Designing an antibody against an ABM domain-containing protein

This site on an ABM domain-containing protein poses a mixed chemical problem. Charged glutamates and arginines lie among methionine, proline and tyrosine side chains, while glycines leave helical backbone exposed. A binder has to cover the greasy parts without stranding polar groups away from water.

The target sequence: MPFVQVVEYQTDRPDEVRRLSEEWTRDHPSPGPARVTLAEDRDKPGHFVMVAEFDSYEQAMAHSGRPETGAYAEQVRRLASGEPRYVNLEVAHQLA

The starting antibody Fv: VH: QITLKESGPTLVKPTQTLTLTCTFSGFSLRNIGLFVSWIRQPPGKALEWLASILFNDGKLYNPSLKSRLTVTKDTSKNQVVLTMTNMDPVDTATYYCARMYGLAFDYWGQGTLVTVSS VL: DIQMTQSPSSLSTSVGDRVTITCRASQDINSWLAWYQQKPGKAPKLLIYDASTLQSGVASRFSGSGSGTDFTFTISSLQPEDVATYFCQQALVVPSTFGQGTKLEIK

Predicted complex (target, then binder):
């Protein structure tokens, strides 16, 4: 049912990461994640975690195959110090 | 130059497990936005998608066959492996591996005919 | 599941003729539709993706149009080497699904 993808990476250019995320969100309003949260680790400067929430795993994986999603992810990879890590999570429990 | 090639047995007995390997070159599953997929075609029939595996370790299965299918990858060897359990004569088909980009299958292997019979 | 319904199922026409094949999706797939050519004993070959974009190396006589649920594939002037079966396909909604195909022959 509900699915969460987490993408984490380190960057030397955190301001560029934030700007990219804002521009992408503005430029791509079509169907995608129900919610996206981009956060920087408070104890590890430059370490970012993106949490993307989807209604289903299948929707999330199909979304990953869209060219505009790939273009954004490639720009993140260029800003990252190493390969971003993807974690694919099936929601076990959620409190509102 | 992008290529994909299927390998594995061409004859399988009913109830046995089929294991097929897709070996590809000219791209990597580390590349963002790529899937490697398995698709089969029974003689004279339409193509049927089976499974896909993605750069981010995502796996998708045809819901009608999900309990019988497992797909795995070895990114360092440029290989994807399909396992399909409990084979039946109706599963006789040509099995293809193909690359998906932009939600379309842009490169295909030559296919391998798998016959399921006693 | 999204059903992909092609029309006609077969077509016989002359070299130089304009060929039109249609594909209807049972649900809105926006423009995420592809067309393939398959010759006997061969793997499919991608001709058109994103409903209307020609794949690199594909002859300009092939074209596609449509969005939503109704899509059209056209060969502007049929050539002898175009004898094949043509399929539409979507992968927007799991499972990815293919049309049954249209067998194209020359009179």
């Amino acid at each position: 049912m509900p699915f969460v993808q987490v993408v984490e990476y380190q960057t030397d250019r955190p301001d560029e990461v934030r700007r990219l995320s804002e521009e992408w969100t503005r430029d791509h309003p079509s169907p995608g994640p129900a919610r996206v949260t981009l956060a920087e680790d408070r104890d590890k400067p430059g370490h970012f975690v993106m949490v993307a929430e989807f209604d289903s795993y299948e929707q999330a994986m199909a979304h990953s195959g869209r060219p505009e999603t790939g273009a954004y992810a490639e720009q993140v990879r260029r800003l990252a110090s190493g390969e971003p890590r993807y974690v694919n999570l099936e929601v076990a429990h959620q409190l509102a | 130059q992008i290529t994909l090639k299927e390998s594995g047995p061409t004859l399988v007995k009913p109830t046995q497990t089929l294991t097929l390997t897709c070996t590809f070159s000219g791209f990597s599953l580390r590349n963002i936005g790529l899937f490697v997929s398995w698709i089969r075609q029974p003689p004279g029939k339409a193509l049927e998608w089976l499974a896909s595996i993605l750069f981010n370790d995502g796996k998708l299965y045809n819901p009608s066959l999900k309990s019988r299918l497992t797909v795995t990858k070895d990114t360092s060897k440029n290989q994807v492996v399909l396992t399909m359990t409990n084979m039946d004569p109706v599963d006789t088909a040509t099995y293809y591996c193909a690359r998906m980009y932009g939600l379309a299958f842009d490169y295909w292997g030559q296919g391998t005919l798998v016959t399921v019979s006693s | 599941d999204i059903q992909m319904t092609q029309s006609p199922s077969s077509l016989s026409t002359s070299v130089g003729d304009r060929v039109t094949i249609t594909c209807r999706a049972s649900q809105d797939i926006n423009s995420w539709l592809a067309w393939y050519q398959q010759k006997p004993g061969k793997a499919p070959k991608l001709l058109i993706y994103d409903a209307s974009t020609l794949q690199s190396g594909v002859a300009s006589r092939f074209s596609g149009s449509g969005s939503g649920t109704d899509f059209t594939f056209t060969i502007s002037s049929l050539q002898p080497e175009d004898v094949a079966t043509y399929f539409c396909q979507q992968a927007l909604v799991v499972p990815s699904t293919f049309g049954q195909g249209t067998k194209l022959e020359i009179k």

HC and LC mark the antibody's heavy and light chains, each numbered sequentially; residues on the other side are called the target's. Every structure and outcome here is a computed prediction, not a laboratory measurement.

1. Problem: LC S31, in CDR-L1, has no lasting contact with the target. Is S31N a gain-of-affinity edit? Solution: No, predicted affinity is about unchanged. Asparagine also finds no partner, so the starting design remains the current lead.

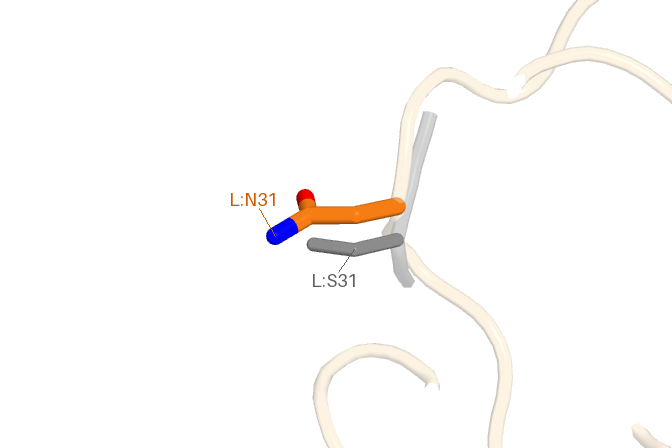
LC S31N, with no target residue near enough to draw; close-ups show old side chains gray, new ones orange and target residues blue. Only one of the repeated predictions is pictured each time, with dashes for its possible hydrogen bonds; a bond that most other predictions lack is treated as absent in the text.

2. Problem: LC W32, in CDR-L1, rests against target P67. Does W32Y improve, impair or maintain binding? Solution: It improves predicted binding and becomes the current lead. Tyrosine lies along target R66, P67 and E68 and hydrogen-bonds to R66 and E68, while HC L103 gains a backbone bond with target G65. A smaller ring with a hydroxyl probably suits this charged patch.

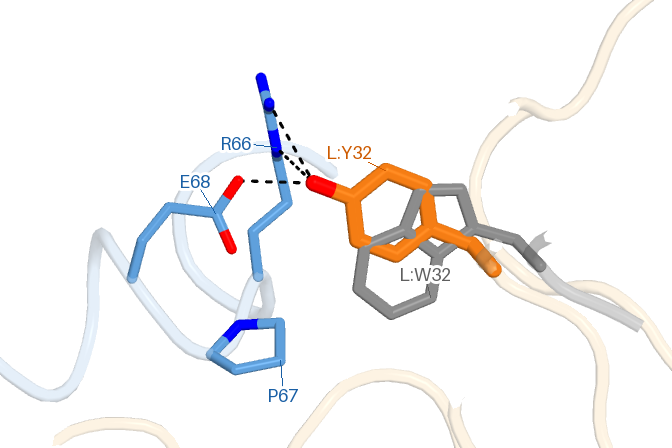
LC W32Y with target R66, P67 and E68.

3. Problem: HC G33, in CDR-H1, only grazes target S64. Does binding survive G33D intact? Solution: Yes, modelled binding holds level, and the edit is left behind. Aspartate meets target G65 and G70, but losses elsewhere, including HC I32 against target R77, may offset the gains.

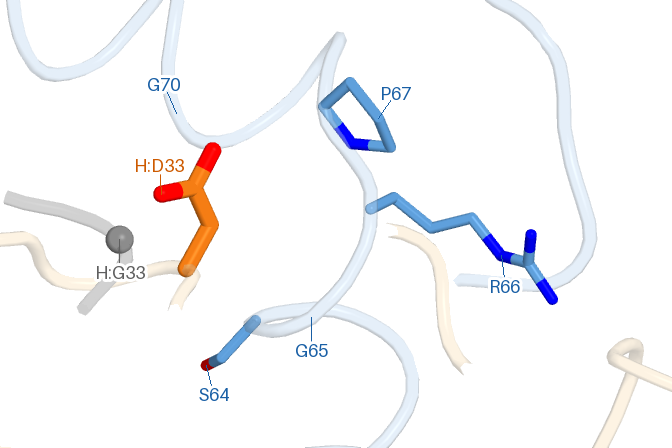
HC G33D with target S64, G65 and G70.

4. Problem: HC G102, in CDR-H3, hydrogen-bonds to target G65, backbone to backbone. Does the G102V variant gain or lose affinity? Solution: It loses a great deal of predicted affinity and is dropped. No reliable bound structure emerges, so the cause is uncertain; a branched side chain may not fit where the backbones meet.

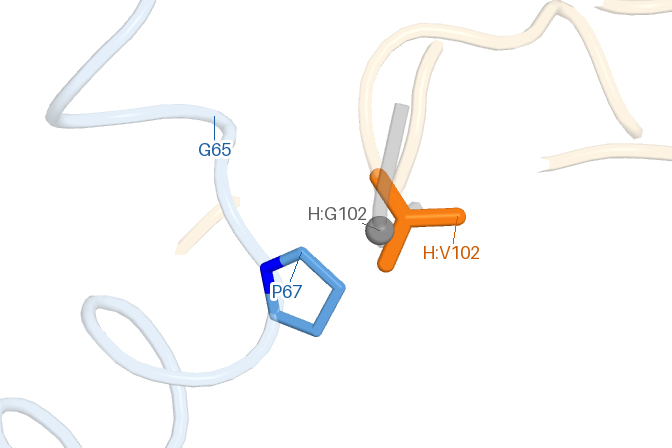
HC G102V with target G65 and P67.

5. Problem: HC L54, in CDR-H2, leans on target M61. Is L54I predicted to strengthen or weaken binding? Solution: It is predicted to weaken it, so leucine stays. Isoleucine only brushes target M61 and S64, and LC Y32 leaves target P67. Branching nearer the backbone may fit poorly here.

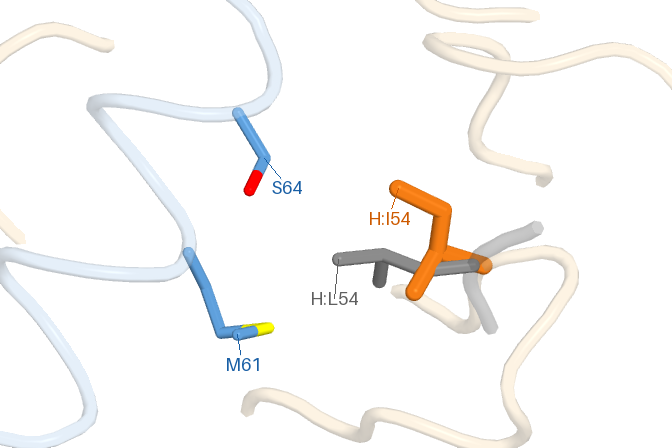
HC L54I with target M61 and S64.

6. Problem: HC F35, in CDR-H1, covers target S64 and G65. Is F35G a gain-of-affinity edit? Solution: No, computed affinity hardly moves, and phenylalanine stays. Glycine holds no contact, and HC L103 loses target G65 and R66. New interactions, including a salt bridge from HC K66 to target E58, may compensate.

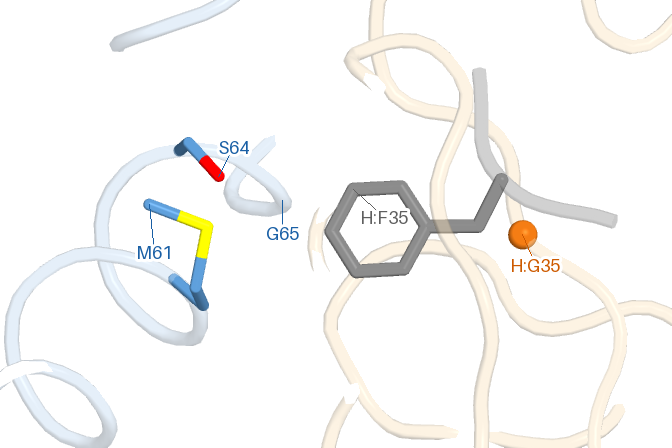
HC F35G with target M61, S64 and G65.

7. Problem: HC L54 sits against target M61. Does L54F improve, impair or maintain binding? Solution: It impairs predicted binding and is discarded. The ring contacts target S64 instead of M61, and HC F35 loses S64, suggesting that the extra bulk crowds its neighbor.

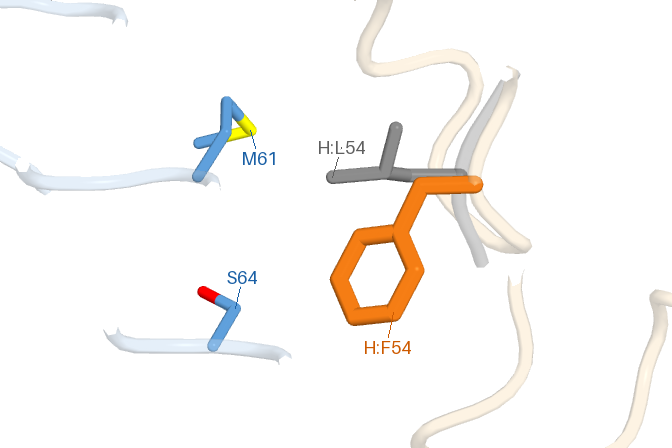
HC L54F with target M61 and S64.

8. Problem: HC N56, in CDR-H2, touches target Y86 and makes a backbone hydrogen bond to target N88. Does binding survive N56V intact? Solution: No, modelled binding weakens, so asparagine stays. Valine keeps Y86 but loses the N88 bond, and LC Y32 loses its bond to target R66. Valine may disfavor the loop shape that asparagine allows.

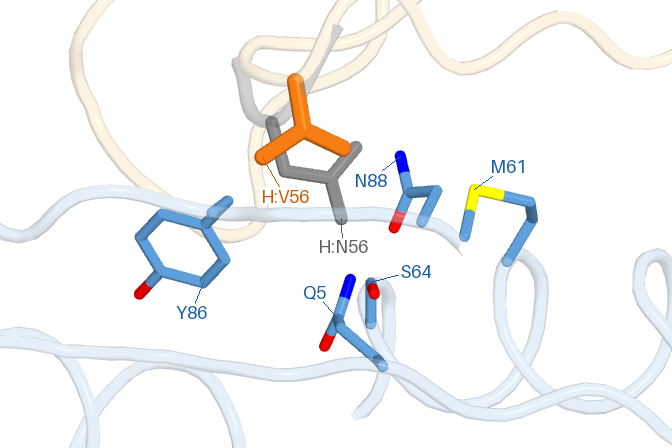
HC N56V with target S64, Y86 and N88.

9. Problem: HC G102 pairs its backbone with that of target G65. Does the G102S variant gain or lose affinity? Solution: Neither; predicted affinity is roughly conserved, and glycine stays. Serine trades that bond for contact with target P67, and is probably small enough to fit where valine is not.

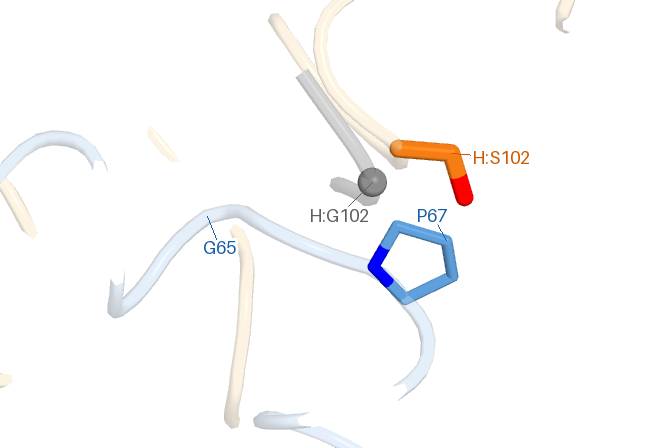
HC G102S with target G65 and P67.

10. Problem: LC P95, in CDR-L3, has no consistent target partner. Is P95S predicted to strengthen or weaken binding? Solution: It is predicted to strengthen it greatly, and this variant becomes the current lead. Serine hydrogen-bonds to target E58. HC F35 shifts onto target M61 as HC L54 withdraws, and HC L60 regains target Y57. Both the hydroxyl and release from proline's rigid ring may help the interface settle.

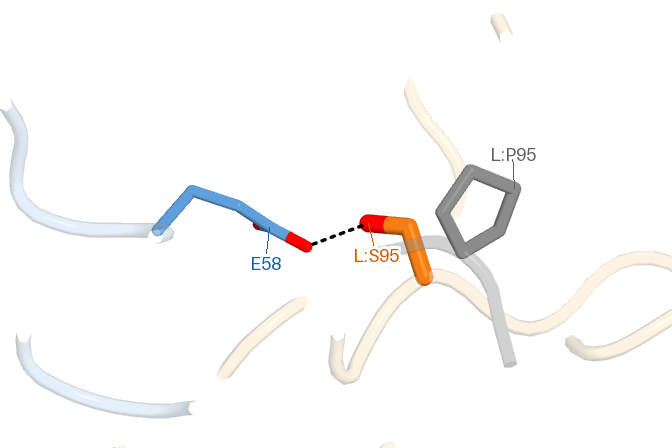
LC P95S with target E58.

11. Problem: HC L54 now only skims target M61 and S64. Is L54N a gain-of-affinity edit? Solution: Yes, predicted affinity improves, making this the current lead. Asparagine touches the same pair just as lightly, while HC I32 gains a backbone hydrogen bond to target E74. Local contacts do not explain the gain, though a compact polar residue may suit a position doing little packing.

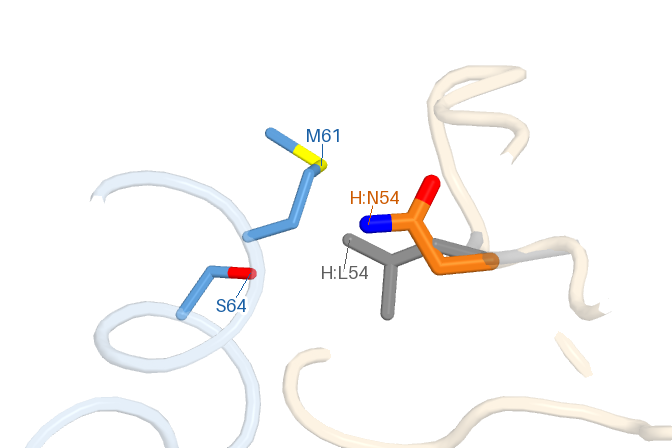
HC L54N with target M61 and S64.

12. Problem: HC L60, in CDR-H2, nestles against target Y57, E58 and M61. Does L60H improve, impair or maintain binding? Solution: It severely impairs predicted binding and is dropped. Histidine keeps Y57 and E58, even hydrogen-bonding to the latter, but loses M61. HC I32 also loses its bond to target E74. A polar ring seems a poor substitute for hydrophobic contact with methionine.

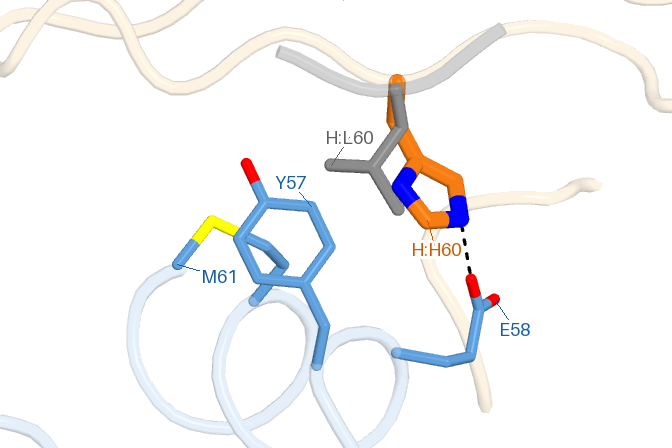
HC L60H with target Y57, E58 and M61.

13. Problem: HC K59, in CDR-H2, hydrogen-bonds through its backbone to target Y57. Does binding survive K59F intact? Solution: Yes, computed binding is about the same, and the current lead stands. Phenylalanine keeps the bond, presumably because it needs no particular side chain.

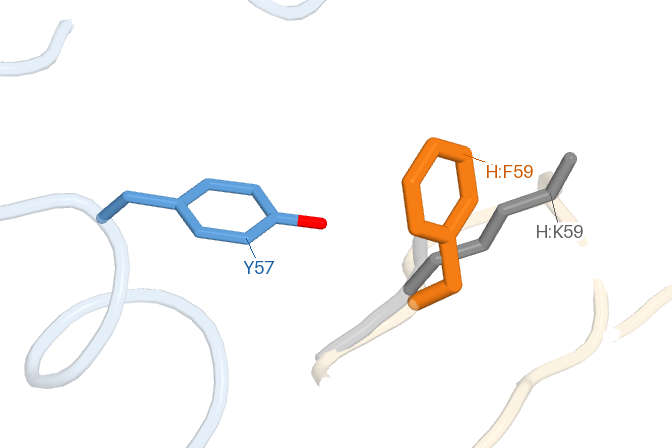
HC K59F with target Y57.

14. Problem: HC L60 spans target Y57, E58 and M61. Does the L60V variant gain or lose affinity? Solution: Neither; expected affinity is about level, and leucine stays. Valine retains only M61. Set beside histidine, this suggests that methionine is the partner that matters most here.

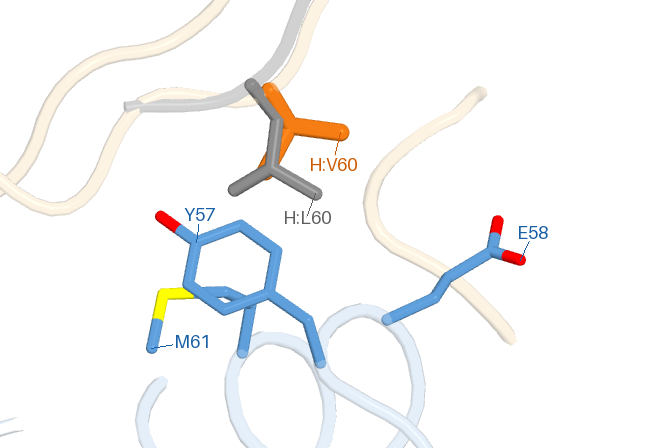
HC L60V with target Y57, E58 and M61.

15. Problem: HC K59 reaches target Y57 through its backbone. Is K59S predicted to strengthen or weaken binding? Solution: Neither; predicted binding stays about the same, and lysine remains. Serine preserves the bond. HC I32's bond to target E74 and HC N56's contact with target Y86 disappear, apparently at little cost.

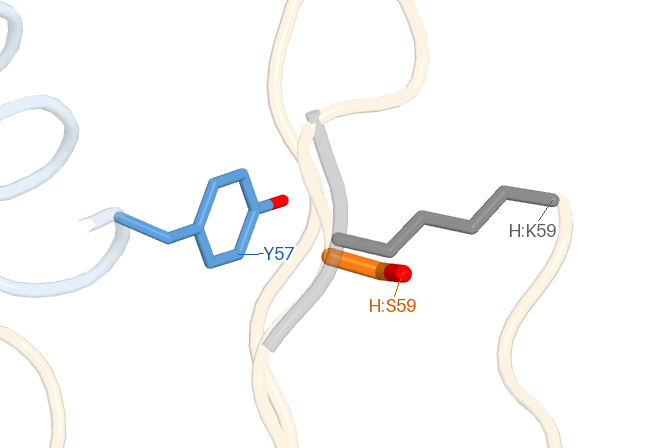
HC K59S with target Y57.

The best design combines LC W32Y/P95S with HC L54N, and is predicted to bind far better than the start, with a confidently modelled interface.

Its sequence: VH: QITLKESGPTLVKPTQTLTLTCTFSGFSLRNIGLFVSWIRQPPGKALEWLASINFNDGKLYNPSLKSRLTVTKDTSKNQVVLTMTNMDPVDTATYYCARMYGLAFDYWGQGTLVTVSS VL: DIQMTQSPSSLSTSVGDRVTITCRASQDINSYLAWYQQKPGKAPKLLIYDASTLQSGVASRFSGSGSGTDFTFTISSLQPEDVATYFCQQALVVSSTFGQGTKLEIK

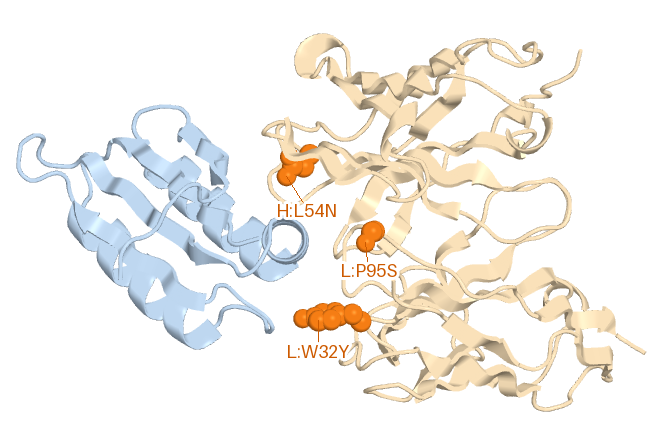
The final complex, with the target pale blue, the antibody pale orange, and LC W32Y/P95S and HC L54N as orange spheres.

What does this target want? The predictions favor hydrophobic cover for target M61, supplied by HC F35, HC L60 and LC V94, with leucine or valine serving at HC 60. Around that patch, HC I32 lies along target A73, E74 and R77, HC F55 and N56 meet target Y86, and CDR-H3 follows the backbone at target G65.

They also favor well-placed polar groups: tyrosine at LC 32 beside target R66, asparagine at HC 54 and 56, and serine at LC 95. That serine's bond to target E58 is not among the final contacts, so its value may lie partly in loop shape. HC 59 tolerates very different side chains, while HC 102 is best kept as small as glycine or serine. The predictions argue against valine at HC 102 or 56, isoleucine or phenylalanine at HC 54, and histidine at HC 60.